A binder for this site on the YolD-like family protein has to satisfy two kinds of chemistry at once. The largely helical surface presents methionine, isoleucine and leucine side chains, which are suited to burial. Close by are acidic, basic and amide groups that need either water or a polar partner.

Target sequence: MPSKERRGKWQAFDALEGFKHSLKEAESERERIPRPTLLPDKIEEMNRIMQNALAEEKTLKITYYRDGYLNKAEGKIEKFDPAVNKIKIRGVGIKLRDIIDIEE

Starting nanobody (VHH): QVQLQESGGGLVQAGGSLRLSCTASGRNLLLNYMGWFRQAPGKEREFVATVSWVSGSTDYADSVKGRFTISRDNAKNTVYLQMNSLKPEDTAVYYCAAGVGDISSRAEDYNYWGQGTQVTVSS

Here is the predicted structure of the unmutated complex.
């Protein structure tokens, strides 16, 4: 899963395909996954998207890792707190270090 | 593109001190922490120390606690490793690394790596 596509082969296949099937069956018995490893090109792309969104009030779709699970948030960045490197989207606080994917 | 450049390595006598530097060019908002690892000939790479850019929190390998201090200078995009009371067993190539997740002592959690600087401690 470099970048192009096969998103999450390791996160995803690996974690992603088996993870998705487990979720269907055990919505209340989710399996934890390890924190996904990001390639440098992905990190650079996310940085560009994030900086642009801070300047231009764009809507983002963010996938973030927390306590063994992937979570999603979508919306405009309502607040950026540089003291703790955290953003808020629709009331949800997200640490930048936990972000694993950003789409416009 | 983030690039890491180490400096400050060299030859020093046991009991001496060295200060390593690692400058990150192209640092971005997503980088959260940096660390030092080292690798001696014939051994696996091992964790030395780490520091968070944001909070300043640090962690150290047991083998260096009390002797090494990691610090940061955010204005210069640089982290330092002050190494005191050096021992021959500290001889290794020291690598700077940077990561975007949580602070970690595991090499696989770091996303960027420098090319390394040699530290040699003679008796």
């Amino acid at each position: 899963m470099p970048s192009k596509e096969r998103r999450g082969k390791w996160q995803a296949f690996d974690a992603l395909e088996g993870f998705k099937h487990s979720l269907k069956e055990a919505e209340s018995e989710r399996e934890r996954i390890p924190r996904p490893t990001l390639l440098p090109d992905k990190i650079e792309e996310m940085n560009r998207i994030m900086q642009n969104a801070l300047a231009e009030e764009k809507t983002l779709k963010i996938t973030y890792y927390r306590d063994g699970y992937l979570n999603k948030a979508e919306g405009k960045i309502e607040k950026f707190d540089p003291a703790v490197n955290k953003i808020k989207i629709r009331g949800v606080g997200i640490k930048l270090r936990d972000i694993i994917d950003i789409e416009e | 593109q983030v690039q890491l450049q180490e400096s400050g390595g060299g030859l020093v006598q046991a009991g001496g001190s060295l200060r390593l530097s690692c400058t990150a060019s192209g640092r971005n908002l997503l980088l959260n922490y940096m660390g030092w690892f080292r690798q001696a000939p014939g051994k696996e790479r091992e964790f030395v120390a780490t520091v968070s850019w944001v909070s300043g929190s640090t962690d150290y390998a047991d083998s260096v606690k009390g002797r090494f201090t990691i610090s940061r200078d955010n204005a210069k995009n640089t982290v330092y490793l002050q190494m005191n009371s050096l021992k021959p067993e500290d001889t290794a190539v020291y690598y700077c690394a940077a990561g975007v997740g949580d602070i970690s002592s595991r090499a696989e959690d770091y996303n960027y790596w420098g090319q390394g600087t040699q530290v040699t401690v003679s008796s």

Residues are numbered sequentially along each chain, not by an antibody scheme. All structures and binding outcomes here came from computation, and none was measured. Each variant was compared with the parent sequence, meaning the best design up to that point, which at first was the starting nanobody.

## Asp102Val in CDR3

The binder's Asp102 formed salt bridges with the target's Arg35 and Arg97, while also lying near the like charge of Asp98. With valine there, computed binding went down sharply, and the variant had no reliable docked position. Two favorable charge pairs probably outweighed one unfavorable neighbor, and valine offered the arginines nothing in return.

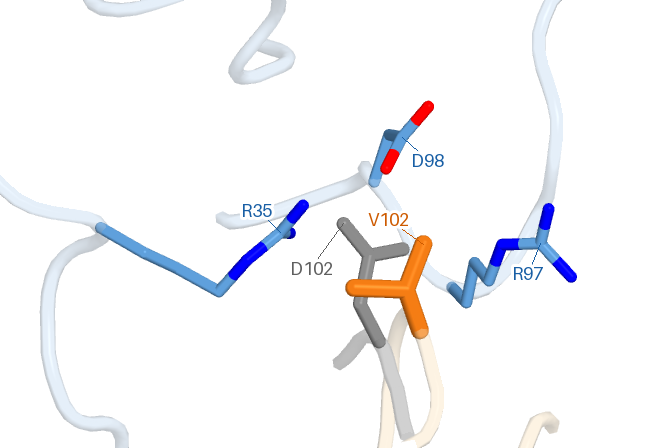
Asp102Val is overlaid on the parent's pose near Arg35, Arg97 and Asp98, with the old side chain gray, the new one orange and target residues blue. Throughout, dashed lines are the polar contacts of just the one model drawn; some don't hold up in repeat predictions, and the text doesn't count them.

## Gly101Leu in CDR3

Next door, Gly101 only grazed the target's Arg35 and Arg97. The leucine variant scored far below the parent sequence. Its placement was too uncertain to read contacts from, but glycine may have allowed a backbone shape or a close approach that a side chain obstructed.

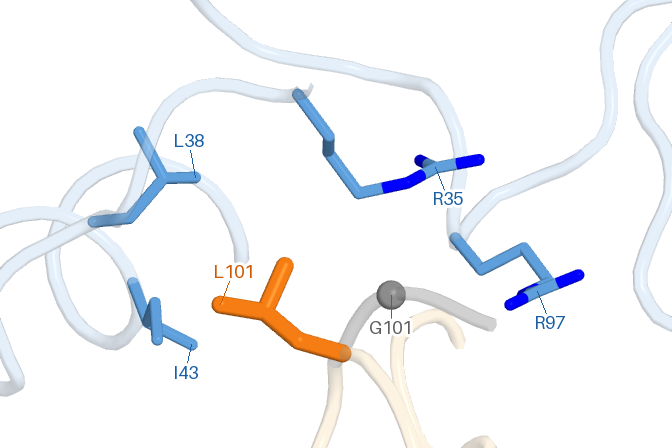
Gly101Leu is shown with the target's Arg35, Leu38, Ile43 and Arg97.

## Gly101Tyr in CDR3

Tyrosine, whose ring can stack against arginine, was then put in place of the same glycine at the edge of the target's Arg35 and Arg97. This variant was predicted to bind much more weakly and found no convincing pose. Since aliphatic and aromatic replacements fared alike, the likely issue was space or loop geometry.

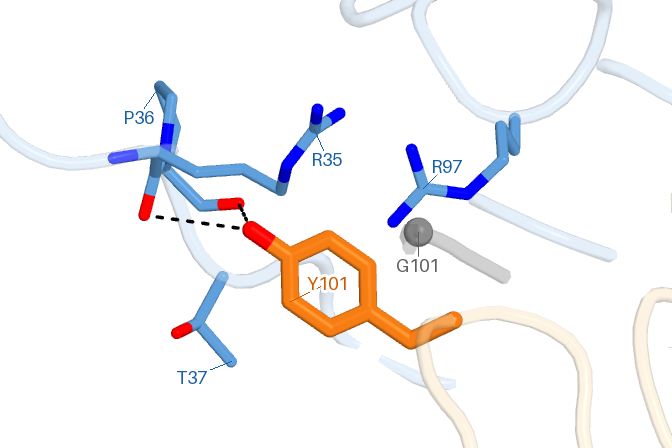
Gly101Tyr is shown with the target's Arg35, Pro36, Thr37 and Arg97.

## Asn111Val in CDR3

The binder's Asn111 hydrogen-bonded to the backbone of the target's Leu38 and rested against Ile43. Replacing it with valine left computed binding about level, and the parent sequence was kept. Valine gave up the hydrogen bond but touched Pro40 as well as Ile43, so the added nonpolar contact may have offset the loss.

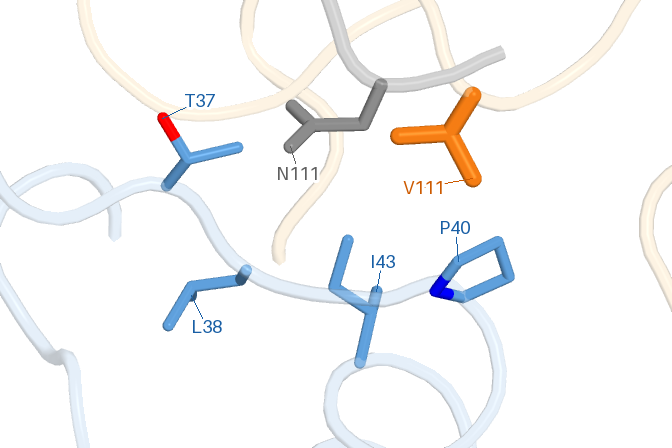
Asn111Val is shown with the target's Thr37, Leu38, Pro40 and Ile43.

## Tyr112Arg in CDR3

Tyr112 lay against the target's Pro40 and Ile43 and made a hydrogen bond to Glu44. The arginine variant scored far below the parent sequence, with no dependable binding geometry. Although arginine could in principle pair with Glu44, a flexible charged chain was probably a poor substitute for a ring that covered nonpolar surface while placing a hydroxyl by the acid.

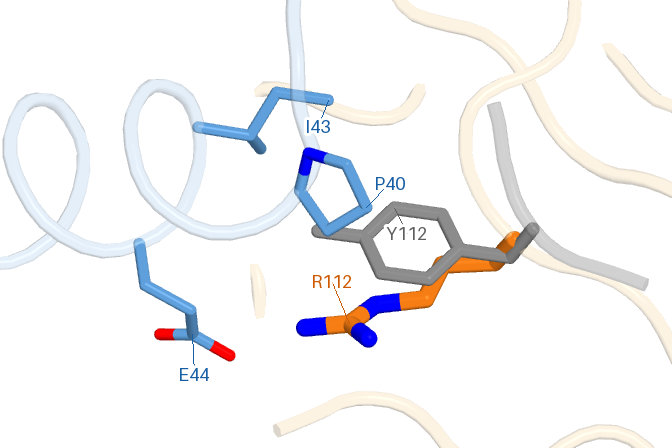
Tyr112Arg is shown with the target's Pro40, Ile43 and Glu44.

## Asp102Trp in CDR3

Tryptophan replaced the aspartate that bridged the target's Arg35 and Arg97 near Asp98. Computed binding fell steeply, and the complex could not be placed with confidence. A large ring able to make cation–π contacts did not rescue what valine had lost, which suggested that the negative charge was what mattered here.

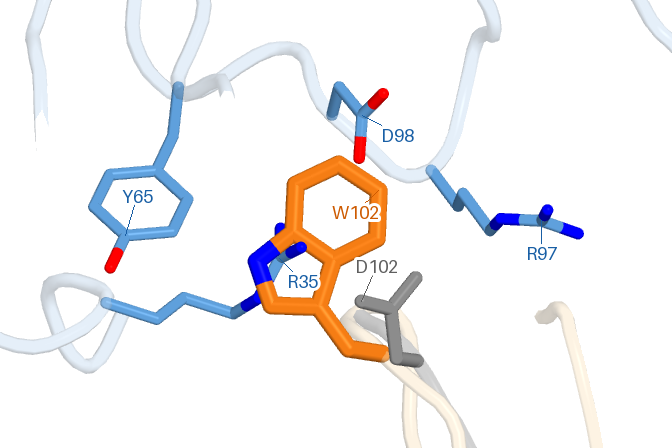
Asp102Trp is overlaid on the parent's pose beside the target's Arg35, Tyr65, Arg97 and Asp98.

## Val100Pro in CDR3

The binder's Val100 leaned on the target's Ile43. With proline in its place, the nanobody was predicted to bind more weakly. Proline still touched Ile43, and the binder's Tyr112 even gained a hydrogen bond to the backbone of the target's Pro40, so the contacts did not explain the drop. Proline's restricted backbone may have suited the loop less well.

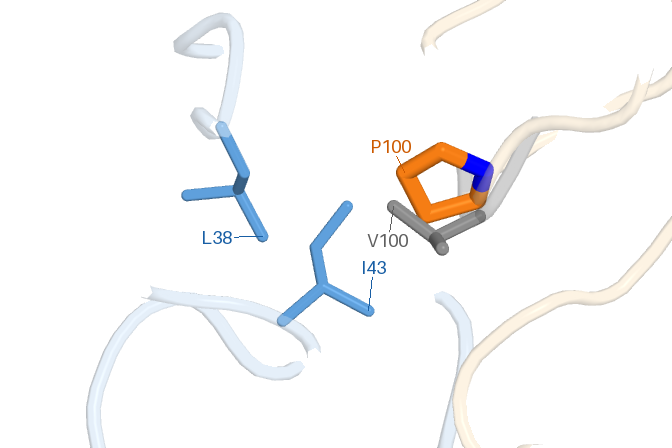
Val100Pro is shown with the target's Leu38 and Ile43.

## Leu30Phe in CDR1

Leu30 sat against Ile43, Met46 and Asn47 on a target helix. The phenylalanine variant scored above the starting design and became the parent sequence.

The ring left Ile43, kept Met46 and Asn47, and reached Met50, Leu96 and Ile99. The binder's Leu29 also picked up the target's Met50, and its Gln1 came against Glu44. The likely explanation was that a larger, flat hydrocarbon filled a hydrophobic pocket that leucine had only partly occupied.

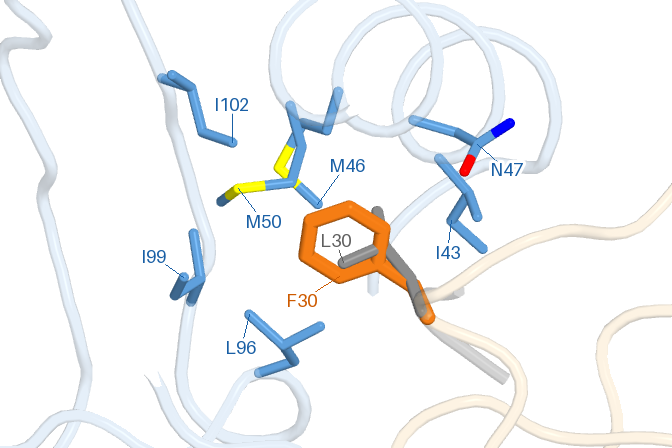
Leu30Phe is shown with the target's Ile43, Met46, Asn47, Met50, Leu96, Ile99 and Ile102.

## Tyr112His in CDR3

In the new parent sequence, Tyr112 touched the target's Pro40 and hydrogen-bonded to Glu44. Computed binding went down when it became histidine.

The smaller ring contacted Pro40 and Ile43 but made no bond to Glu44. Elsewhere, the binder's Leu29 lost the target's Met50, while Leu31 gained contact with Ile43 and Asn32 a hydrogen bond to Asn85. Taken with the arginine result, this suggested that the position needed tyrosine's combination of ring and polar reach.

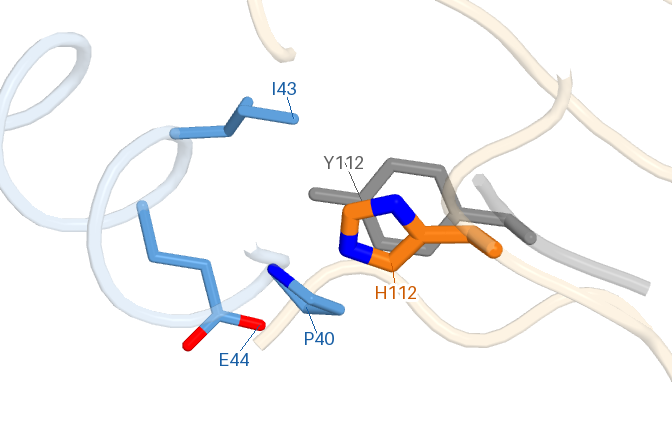
Tyr112His is shown with the target's Pro40, Ile43 and Glu44.

## Asn28Arg in CDR1

The binder's Asn28 now hydrogen-bonded to the target's Glu44 and lay against Asn47. An arginine here was predicted to bind far more weakly, and no trustworthy pose emerged. Its charge complemented Glu44 on paper, but the long side chain may not have fitted where a compact amide met the helix.

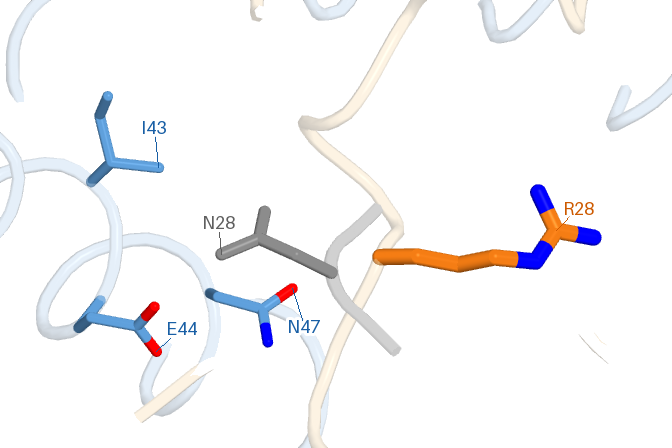
Asn28Arg is shown with the target's Ile43, Glu44 and Asn47.

## Ile103Leu in CDR3

The binder's Ile103 had no consistent contact with the target. The leucine variant scored above the parent sequence and replaced it, carrying Phe30 along.

Leucine made no lasting contact either. The only gain was that the binder's Asp102 again lay close to the target's Asp98, a like-charge pairing that could hardly account for the improvement. Moving the side chain's branch point away from the backbone may have helped CDR3 settle, but that was only a guess.

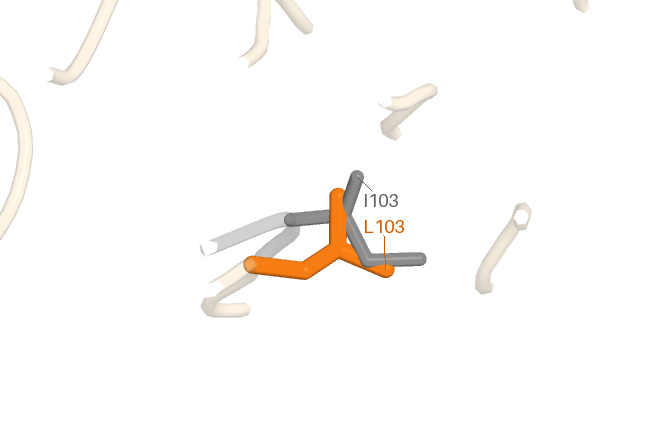
Ile103Leu is shown with no target residue close enough to be drawn.

## Asn28Glu in CDR1

Glutamate replaced the asparagine that bonded to the target's Glu44 and touched Asn47. Computed binding dropped a long way, leaving the docking unresolved. This replacement would have put one acid next to another, although the similar result with arginine suggested that length, or charge of either sign, was also a problem.

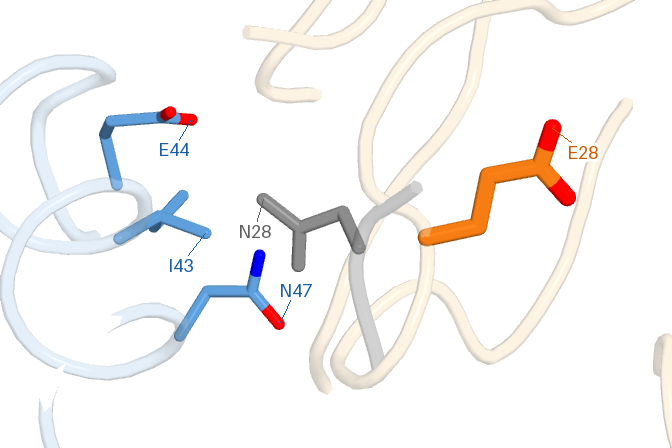
Asn28Glu is shown with the target's Ile43, Glu44 and Asn47.

## Phe30Tyr in CDR1

By this point Phe30 contacted the target's Met46, Asn47, Met50, Leu96, Ile99 and Ile102. Tyrosine adds only a hydroxyl, and the variant scored below the parent sequence.

The ring kept most of its neighbors, exchanged the target's Ile102 for Ile43, and hydrogen-bonded to the backbone of Met46. The binder's Val2 lost its backbone hydrogen bond to the target's Glu44. Burying a polar group and shifting the ring probably cost more than the new bond returned.

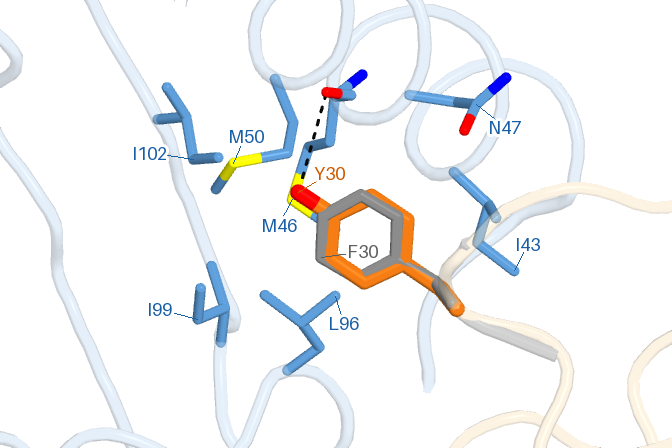
Phe30Tyr is shown with the target's Ile43, Met46, Asn47, Met50, Leu96, Ile99 and Ile102.

## Arg27Tyr in CDR1

The binder's Arg27 made no persistent contact with the target. With tyrosine there, predicted binding was essentially unchanged, so arginine stayed. Tyr27 formed a backbone hydrogen bond to the target's Asn47, while the binder's Asn28 lost its bond to Glu44. The two changes may have cancelled, and neither side chain at position 27 appeared to contribute much directly.

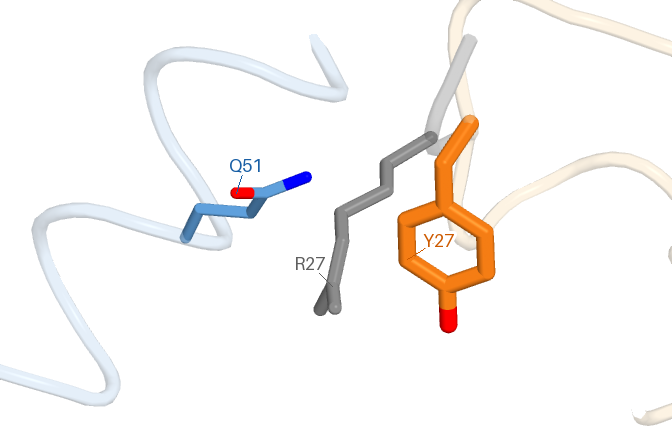
Arg27Tyr is shown with the target's Gln51.

## Val54Tyr in CDR2

The binder's Val54 rested on the target's Val84. The tyrosine variant scored about even with the parent sequence and was not carried forward. Its side chain instead lay against the target's Asn85 and formed a hydrogen bond there, while the binder's Leu29 gained contact with Leu96. This part of the interface apparently had room to trade one modest contact for another.

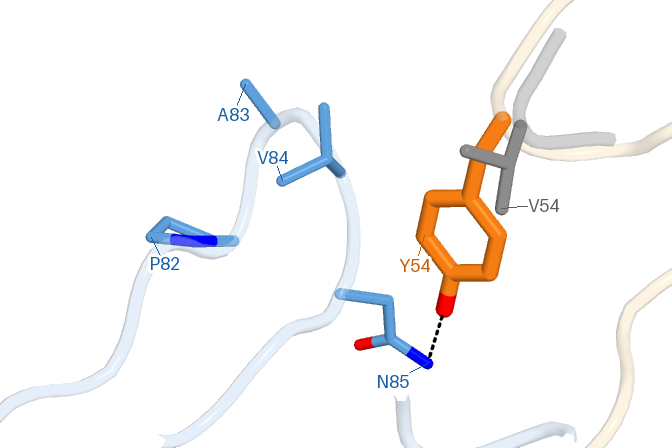
Val54Tyr is shown with the target's Pro82, Ala83, Val84 and Asn85.

## Asn28Asp in CDR1

Aspartate has nearly the same shape as Asn28, which touched the target's Asn47 and hydrogen-bonded to Glu44. The variant was predicted to bind much more weakly.

Asp28 kept the Asn47 contact but not the bond to Glu44, and the binder's Tyr112 lost its bond to that glutamate too. With size unchanged, repulsion between the acids was the likely cause. The missing bond from position 28 seemed insufficient by itself, since Arg27Tyr had lost it with no evident penalty.

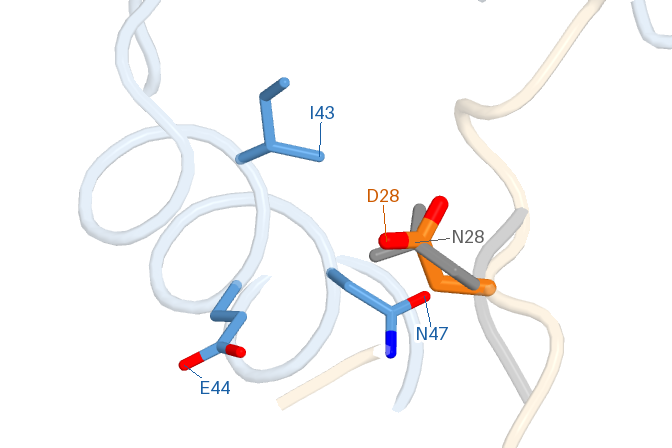
Asn28Asp is shown with the target's Ile43, Glu44 and Asn47.

## Phe30Val in CDR1

Valine replaced the ring that sat among the target's Met46, Asn47, Met50, Leu96, Ile99 and Ile102. Computed binding went down heavily, and the nanobody had no well-defined place on the target. Valine was presumably too short to fill the pocket, consistent with leucine having scored below phenylalanine.

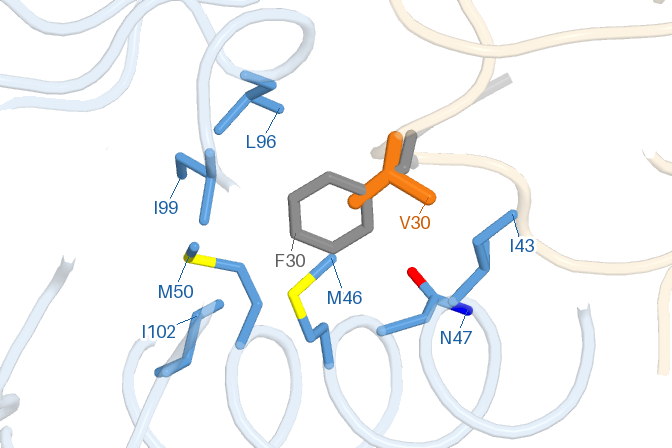
Phe30Val is shown with the target's Ile43, Met46, Asn47, Met50, Leu96, Ile99 and Ile102.

## Asn28Tyr in CDR1

Tyrosine, a neutral hydrogen-bond donor, took the place of Asn28 beside the target's Glu44 and Asn47. It scored far below the parent sequence and gave no credible pose. Neutrality was apparently not enough: the four replacements together suggested that this position had to be both small and uncharged.

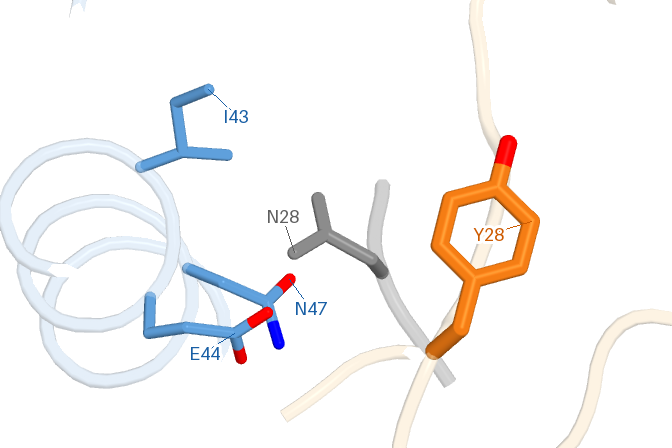
Asn28Tyr is overlaid on the parent's pose beside the target's Ile43, Glu44 and Asn47.

## The resulting design and the target's preferences

The best design was Leu30Phe + Ile103Leu. It was predicted to bind far more tightly than the starting nanobody, with moderate confidence in the modelled interface.

Final sequence: QVQLQESGGGLVQAGGSLRLSCTASGRNLFLNYMGWFRQAPGKEREFVATVSWVSGSTDYADSVKGRFTISRDNAKNTVYLQMNSLKPEDTAVYYCAAGVGDLSSRAEDYNYWGQGTQVTVSS

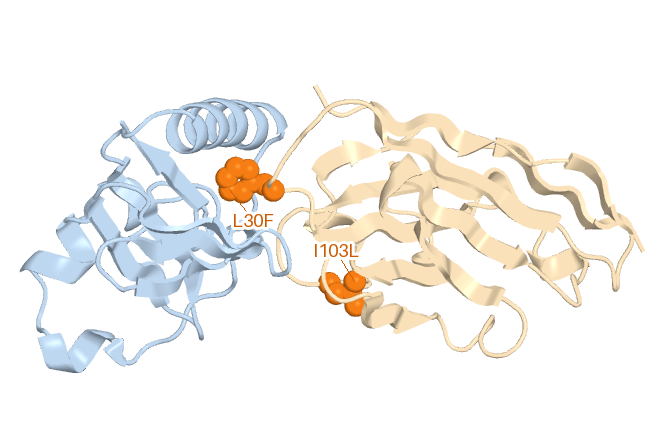
The whole final complex is shown with the target pale blue, the binder pale orange and the side chains that differ from the start as orange spheres.

The predictions favored a large, wholly nonpolar ring at binder position 30, filling the target pocket formed by Met46, Met50, Leu96, Ile99 and Ile102. Smaller side chains and an added hydroxyl both scored lower. Beside it, the backbone of the binder's Leu29 hydrogen-bonded to the target's Asn47 and Asn85, though that position was never varied.

Around the target's Glu44, the predictions favored neutral hydrogen-bonding partners of the right reach: compact asparagine at binder position 28, and tyrosine at 112, where the ring also covered Pro40 and Ile43. At the target's Arg35 and Arg97, they favored aspartate at binder position 102 with glycine before it. Valine was preferred to proline at 100, and leucine to isoleucine at 103 for reasons the contacts did not reveal. Binder positions 27, 54 and 111 each tolerated the one replacement tried.

On this computed evidence, the things to avoid were charge or bulk at binder position 28, a short or polar side chain at 30, bulk at 101, removal of the acid at 102, and exchanging Tyr112 for arginine or histidine.